# Side-chain edits in a nanobody directed at a CsbD-like protein

## The sequences and the site

The target was a CsbD-like domain-containing protein from Dictyobacteraceae, possibly a single domain of it: MSNEYENKDLGTKGDENTLKGKAKEAAGKIQSALGKATDNPKIEGKGDARQVEGKTQKTVGHTERKIDNALDPEKP

The starting binder was a nanobody (VHH) of 122 residues: QVQLQESGGGLVQAGGSLRLSCAASGNIPSDNVMGWYRQAPGKERELVAGILRGGIAEYADSVKGRFTISRDNAKNTVYLQMNSLKPEDTAVYYCAVVLLPSYPGGEDEPYWGQGTQVTVSS

This is the structural model for those sequences.
């Protein structure tokens, strides 16, 4: 549904998703390292899952930016 | 809400050192990762280093052995000691805080600082 209350363009949403994904991926990597260092498979698993979530969100963001560039190449 | 303020950037010659600081303010849950990211012109923002409250840290391969991250939990402040600086370290450096909810699928948006410029001249 198109509505004016959430009218960020696709490129801006893509850039935001990329940054969020990178940060989640990094945080997950560090949490996994903690789980490993303390022999805690539960914490390691949470970190691994957060890494996957971050990589997915980053991929979505990159895709949104690529689509926006193809549709509007004059953007800075 | 968490607000981040970076400081310590500037111009330095190759081989030199800088120390970045980032003070976090607001209501900050204890389970978090504080870290530093950088973005050079025309490049994507990349992780430099991140650290948990307990001191477990991770570094990008390009900075291992040269940069050291630390944090002062009482001040909610993270530091990045940057030694042996190279021109390729030139970038805007951003502080970030990522909250770690109990479940990995929870949406916690990262908090970002405004950035501090680091310029390494040859």
């Amino acid at each position: 549904m198109s509505n004016e209350y959430e009218n960020k363009d696709l490129g801006t949403k893509g850039d935001e998703n990329t940054l969020k994904g990178k940060a989640k991926e990094a945080a997950g990597k560090i949490q996994s390292a903690l789980g490993k260092a303390t022999d805690n498979p539960k914490i390691e698993g949470k970190g691994d899952a957060r890494q996957v979530e971050g990589k997915t969100q980053k991929t979505v963001g990159h895709t949104e930016r690529k689509i926006d560039n193809a549709l509007d190449p004059e953007k800075p | 809400q968490v607000q981040l303020q970076e400081s310590g950037g500037g111009l330095v010659q190759a081989g030199g050192s800088l120390r970045l600081s980032c003070a976090a303010s607001g209501n900050i849950p204890s389970d978090n990762v504080m870290g530093w990211y950088r973005q050079a012109p025309g490049k994507e923002r990349e992780l430099v280093a991140g650290i948990l409250r307990g001191g477990i840290a991770e570094y990008a391969d390009s900075v291992k052995g040269r940069f050291t991250i630390s944090r002062d939990n009482a001040k909610n402040t993270v530091y990045l000691q940057m030694n042996s600086l190279k021109p390729e370290d030139t970038a805007v450096y951003y502080c970030a805080v990522v909250l770690l909810p109990s479940y990995p699928g929870g949406e916690d948006e990262p908090y970002w600082g405004q950035g501090t410029q680091v310029t390494v001249s040859s």

All structures and binding outcomes described here were computed, not measured. Numbering is sequential along each chain and follows no antibody scheme.

The site was helical, with a nonpolar strip (L19, A23, A26, A27, I30, A33 and L34) bordered by the basic K20, K22, K24 and R50. The binder's framework covered the L19 end, CDR2 covered the L34 end, and CDR3 reached target K20, K24 and R50. Each variant was made from, and compared with, the best design so far, called the incumbent.

## S to G at position 102 and D to K at position 108

The model indicated that these CDR3 edits weakened the interface. Binder S102 had made no steady contact, and D108 had only grazed target K24. The variant could not be placed with confidence. A lysine facing a basic surface may have been repelled, although glycine could also have loosened the loop.

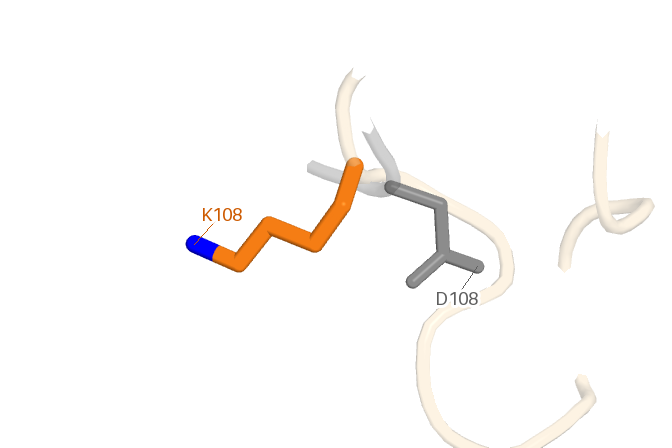
D to K at position 108, overlaid on the earlier pose, with the old side chain gray and the new one orange; target residues, blue in these close-ups, are too distant to appear. The close-ups each come from a single predicted structure, whose polar contacts are dashed; only those that persist from model to model count as bonds in the text.

## P to A at position 101

The binder bearing alanine at this CDR3 position was predicted to hold the target better than the incumbent, and replaced it. Both proline and alanine made a backbone hydrogen bond to target R50, so the contacts did not explain the gain. Removing the proline ring may have let the loop settle more comfortably.

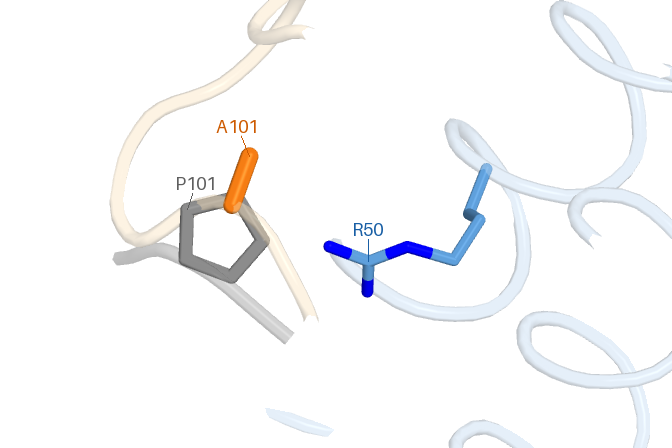
P to A at position 101, with target R50.

## L to M at position 52

Methionine at this CDR2 position made predicted binding much stronger and was carried forward. Leucine had rested against target I30 and L34; methionine kept these contacts and also reached Q31. Its longer, unbranched side chain probably followed the helix surface more closely while remaining nonpolar.

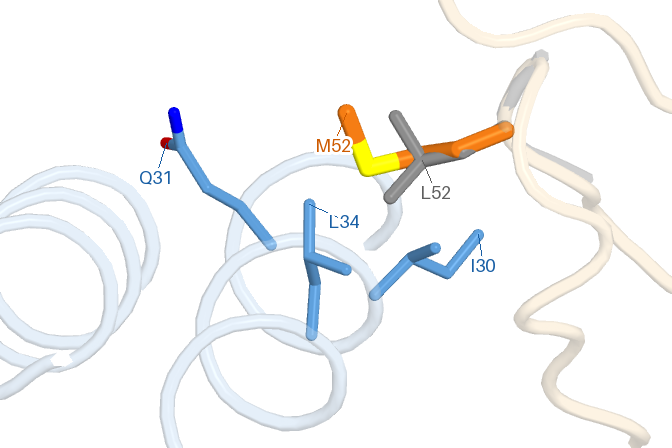
L to M at position 52, with target I30, Q31 and L34.

## M to Q at position 52 and A to Y at position 101

This variant was computed to bind less strongly than the incumbent. Binder Q52 touched only target L34, giving up I30 and Q31, while Y101 retained the backbone hydrogen bond to R50. Elsewhere, contacts with target A23 and I30 appeared, but binder G106 and D108 lost their hold on target K24, and D108 no longer lay against R50. A polar amide plausibly suited the hydrophobic patch less well than methionine, though tyrosine may have shared the blame.

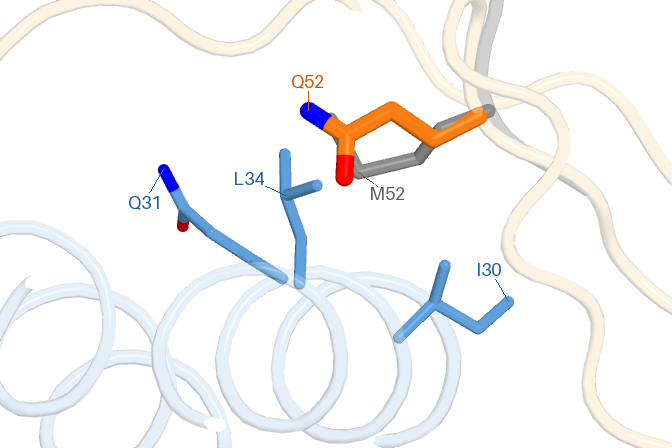
M to Q at position 52, with target I30, Q31 and L34.

## G to D at position 50 and I to L at position 51

Predicted affinity sank far below that of the incumbent. Both original CDR2 residues had only brushed target I30, and the variant had no reliable docked position. Aspartate may have forced bulk and charge against the nonpolar strip, but its effect was not separated from that of leucine.

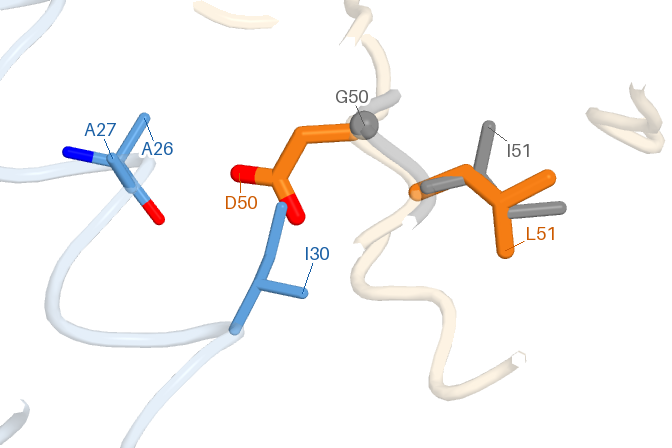
G to D at position 50 and I to L at position 51, overlaid on the earlier pose, with target A26, A27 and I30.

## I to T at position 56

The model left the interface about as strong with threonine at this CDR2 position, and the incumbent was retained. Isoleucine had lain against target A33 and L34; threonine touched these and I30. Being similarly branched, it could apparently stand in for isoleucine here.

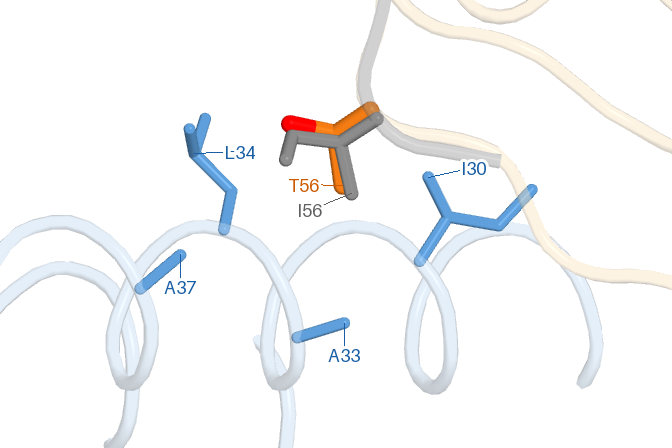
I to T at position 56, with target I30, A33, L34 and A37.

## L to Y at position 100

The binder bearing tyrosine at this CDR3 position was expected to hold the target far worse than the incumbent. Leucine had leaned on target R50. Tyrosine did too, and also touched A27 and Q31 and hydrogen-bonded to the A27 backbone. Other contacts formed along the strip, yet binder G106 and D108 lost their bonds to target K24, and D108 ceased to rest on R50. The larger ring probably displaced the loop, costing more than the new contacts returned.

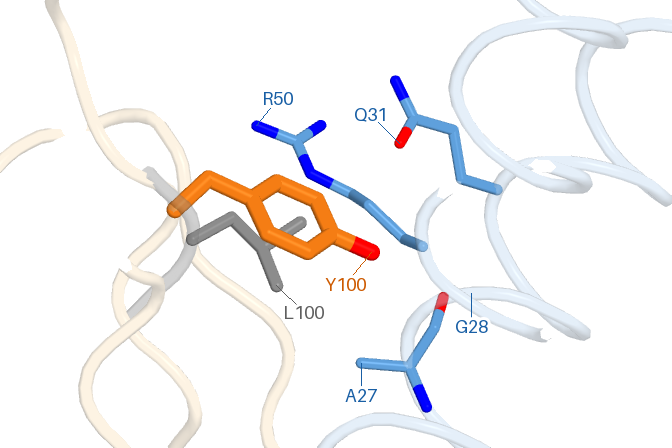
L to Y at position 100, with target A27, G28, Q31 and R50.

## L to G at position 100

Glycine made predicted binding much weaker. It removed the side chain that had met target R50, and no dependable pose emerged. Together with the tyrosine result, this suggested a need for a medium-sized nonpolar residue.

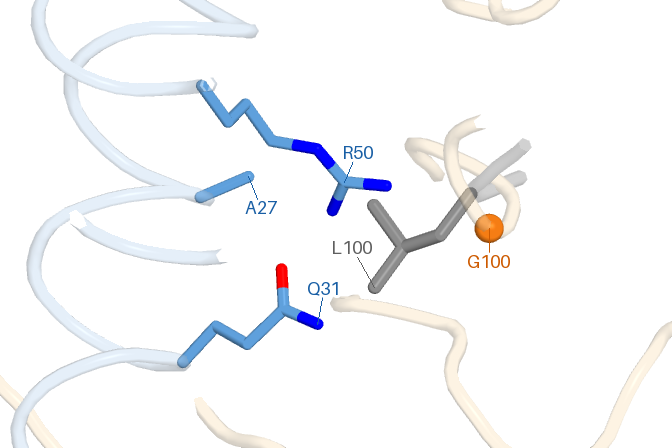
L to G at position 100, with target A27, Q31 and R50.

## D to N at position 108 and P to A at position 110

This variant was computed to bind far less strongly than the incumbent. Binder D108 had formed salt bridges with target K24 and R50, while P110 had covered K20 and A23. The new complex could not be modelled confidently. Asparagine removed a charge and alanine removed packing surface, and either could have mattered.

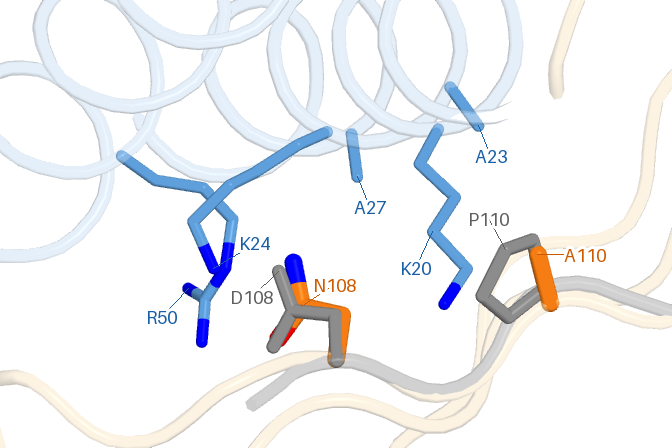
D to N at position 108 and P to A at position 110, overlaid on the earlier pose, with target K20, A23, K24, A27 and R50.

## E to D at position 58 and P to V at position 110

Predicted affinity rose, and this variant became the incumbent. In CDR2, D58 kept the glutamate's contacts with target K29 and I30 and added a salt bridge to K29. In CDR3, V110 covered target K20 and A23 as proline had. Binder Y37 and V98 gained contacts on the strip, while G106 and D108 lost bonds to target K24. The shorter acid may have been better placed for K29, but neither edit was tested alone.

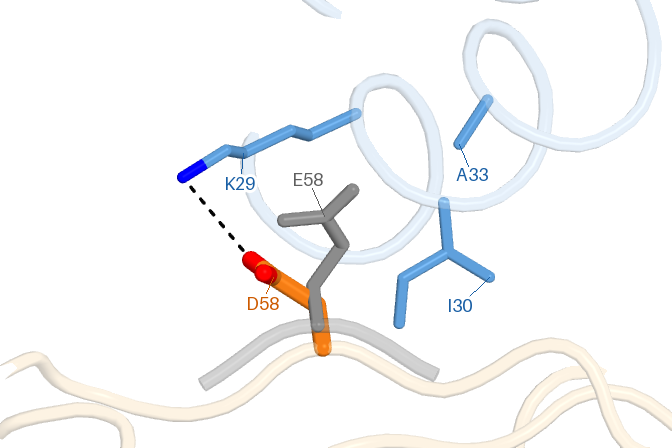
E to D at position 58, with target K29, I30 and A33.

## I to T at position 56 alongside D58 and V110

The model now indicated that threonine greatly weakened the interface. Isoleucine still rested on target A33 and L34, but the variant yielded no trustworthy pose. The contacts did not explain why a previously neutral edit failed; its effect apparently depended on the accompanying residues.

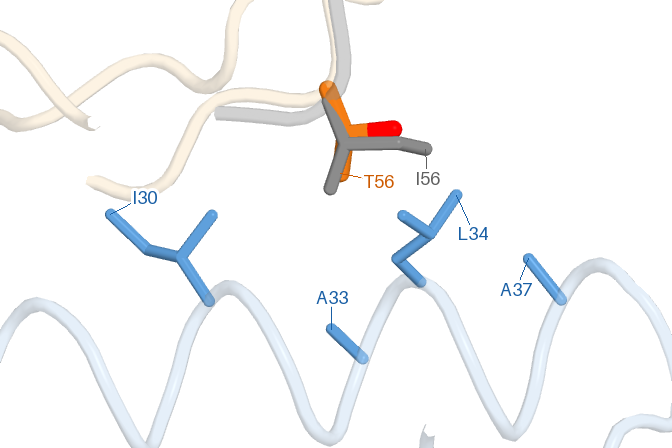
I to T at position 56, overlaid on the earlier pose, with target I30, A33, L34 and A37.

## G to V at position 106 and E to D at position 107

The binder bearing these CDR3 edits was predicted to hold the target better and became the incumbent. Binder E107 had paired with target K20, whereas D107 bridged both K20 and K24. Neither glycine nor valine at position 106 made steady contact. The added salt bridge was a plausible cause, although valine may have helped by shaping the loop.

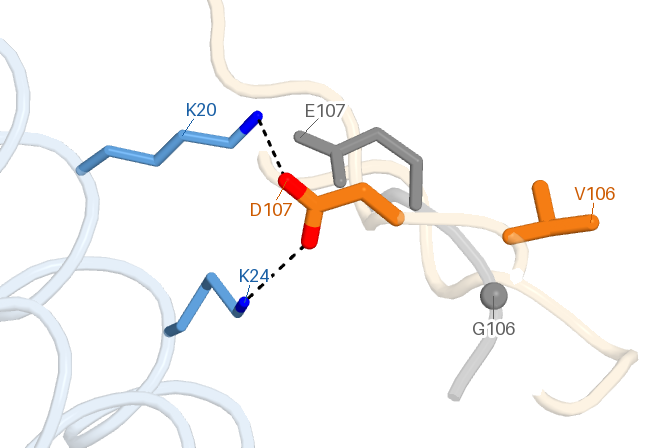
E to D at position 107 and G to V at position 106, with target K20 and K24.

## S to W at position 102 and D to W at position 108

The tryptophans made predicted binding much weaker, with no confident placement of the binder. Its S102 had scarcely reached target K46, but D108 had made a backbone hydrogen bond to K20, lain against K24 and R50, and formed a salt bridge with R50. Lost charge, added bulk or both could have been responsible.

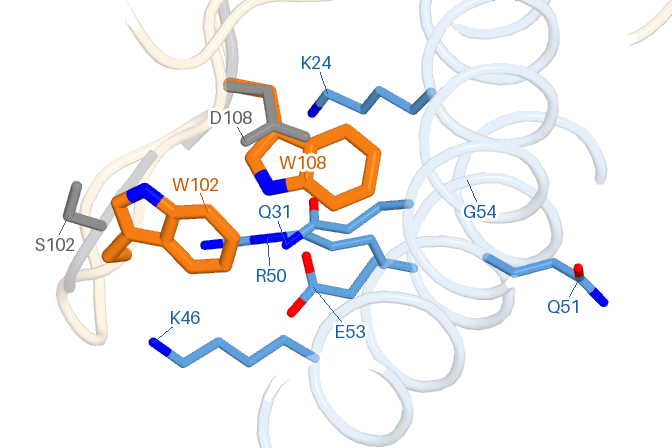
D to W at position 108 and S to W at position 102, with target K24, Q31, K46, R50, Q51, E53 and G54.

## D to E at position 108

This variant was computed to bind far less strongly than the incumbent. Glutamate preserved the aspartate's contacts but brought its negative charge close to target E53. Binder P104 gained contacts with target K46, A49 and R50, while D107 lost its salt bridges to K20 and K24. One extra methylene apparently sufficed to introduce repulsion and shift the loop.

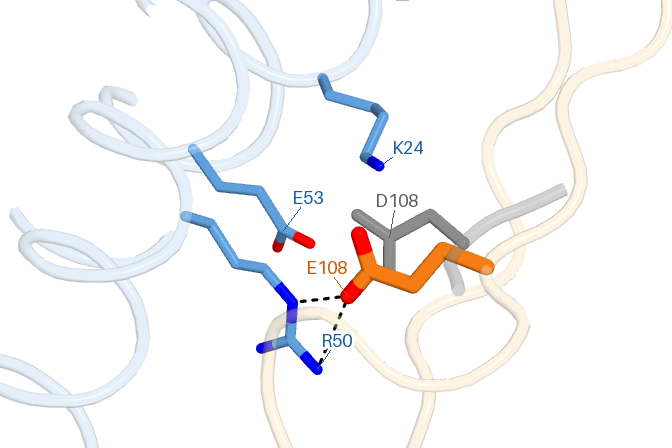
D to E at position 108, with target K24, R50 and E53.

## G to S at position 50 and D to E at position 58

Predicted affinity fell far below that of the incumbent, and the pose became uncertain. Binder G50 had lightly touched target I30, and D58 had held the salt bridge to K29. Because earlier designs had accommodated E58, crowding by serine was a reasonable suspicion, though an unproven one.

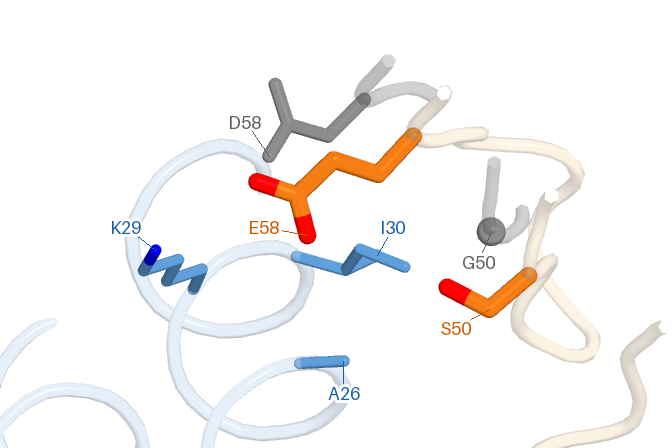
D to E at position 58 and G to S at position 50, with target A26, K29 and I30.

## R to G at position 53

The model left the interface essentially intact, and the incumbent was retained. Neither residue at this CDR2 position made steady contact with the target, consistent with a position outside the binding surface.

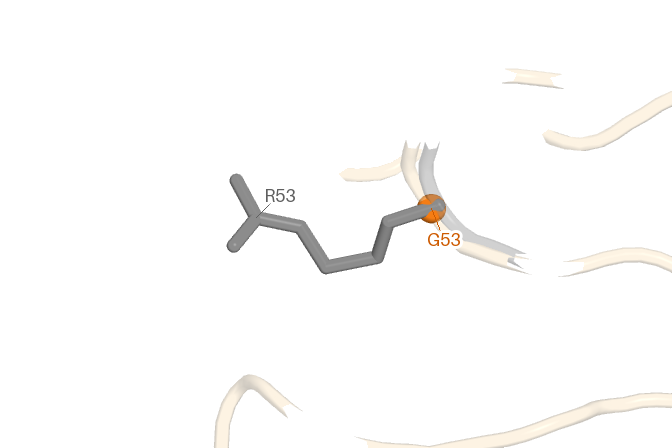
R to G at position 53, with no target residue near enough to be drawn.

## The final design and what the target favored

The best design carried M52, D58, A101, V106, D107 and V110. It was predicted to bind far better than the starting nanobody, with a confidently modelled interface.

Its sequence was: QVQLQESGGGLVQAGGSLRLSCAASGNIPSDNVMGWYRQAPGKERELVAGIMRGGIADYADSVKGRFTISRDNAKNTVYLQMNSLKPEDTAVYYCAVVLLASYPGVDDEVYWGQGTQVTVSS

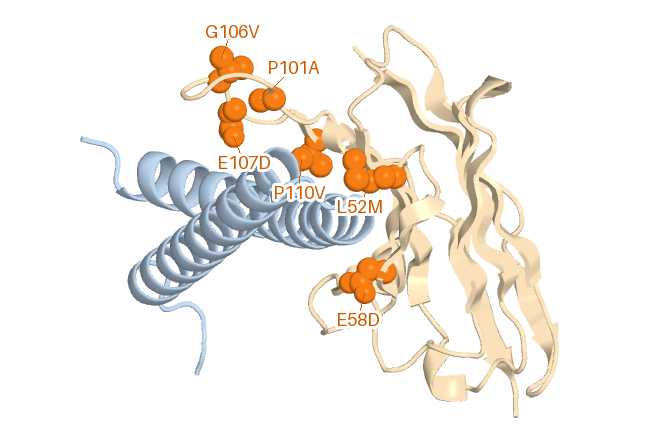
The final complex, with the target pale blue, the binder pale orange and side chains differing from the start as orange spheres.

The predictions favored nonpolar cover for the target's helical strip. Binder M52 supplied a long, flexible side chain over target I30, Q31 and L34, with isoleucine the safer neighbor at position 56 and valine at position 110 covering target K20 and A23. Binder V33, Y37, L47, V98 and W112 lined the remainder, and E44 and R45 held target K22, although none of these was varied.

Along the basic border, the favored designs carried short acids: binder D58 for target K29, D107 for K20 and K24, and D108 for R50. Target R50 was also met by the medium-sized binder L100 and the backbone of A101.

The predictions argued against much larger or smaller residues at binder position 100, a longer acid at 108 and, in the later background, threonine at 56. Less certainly, since the edits were paired, they disfavored a polar residue at 52, loss of the charge at 108 and any side chain in place of G50.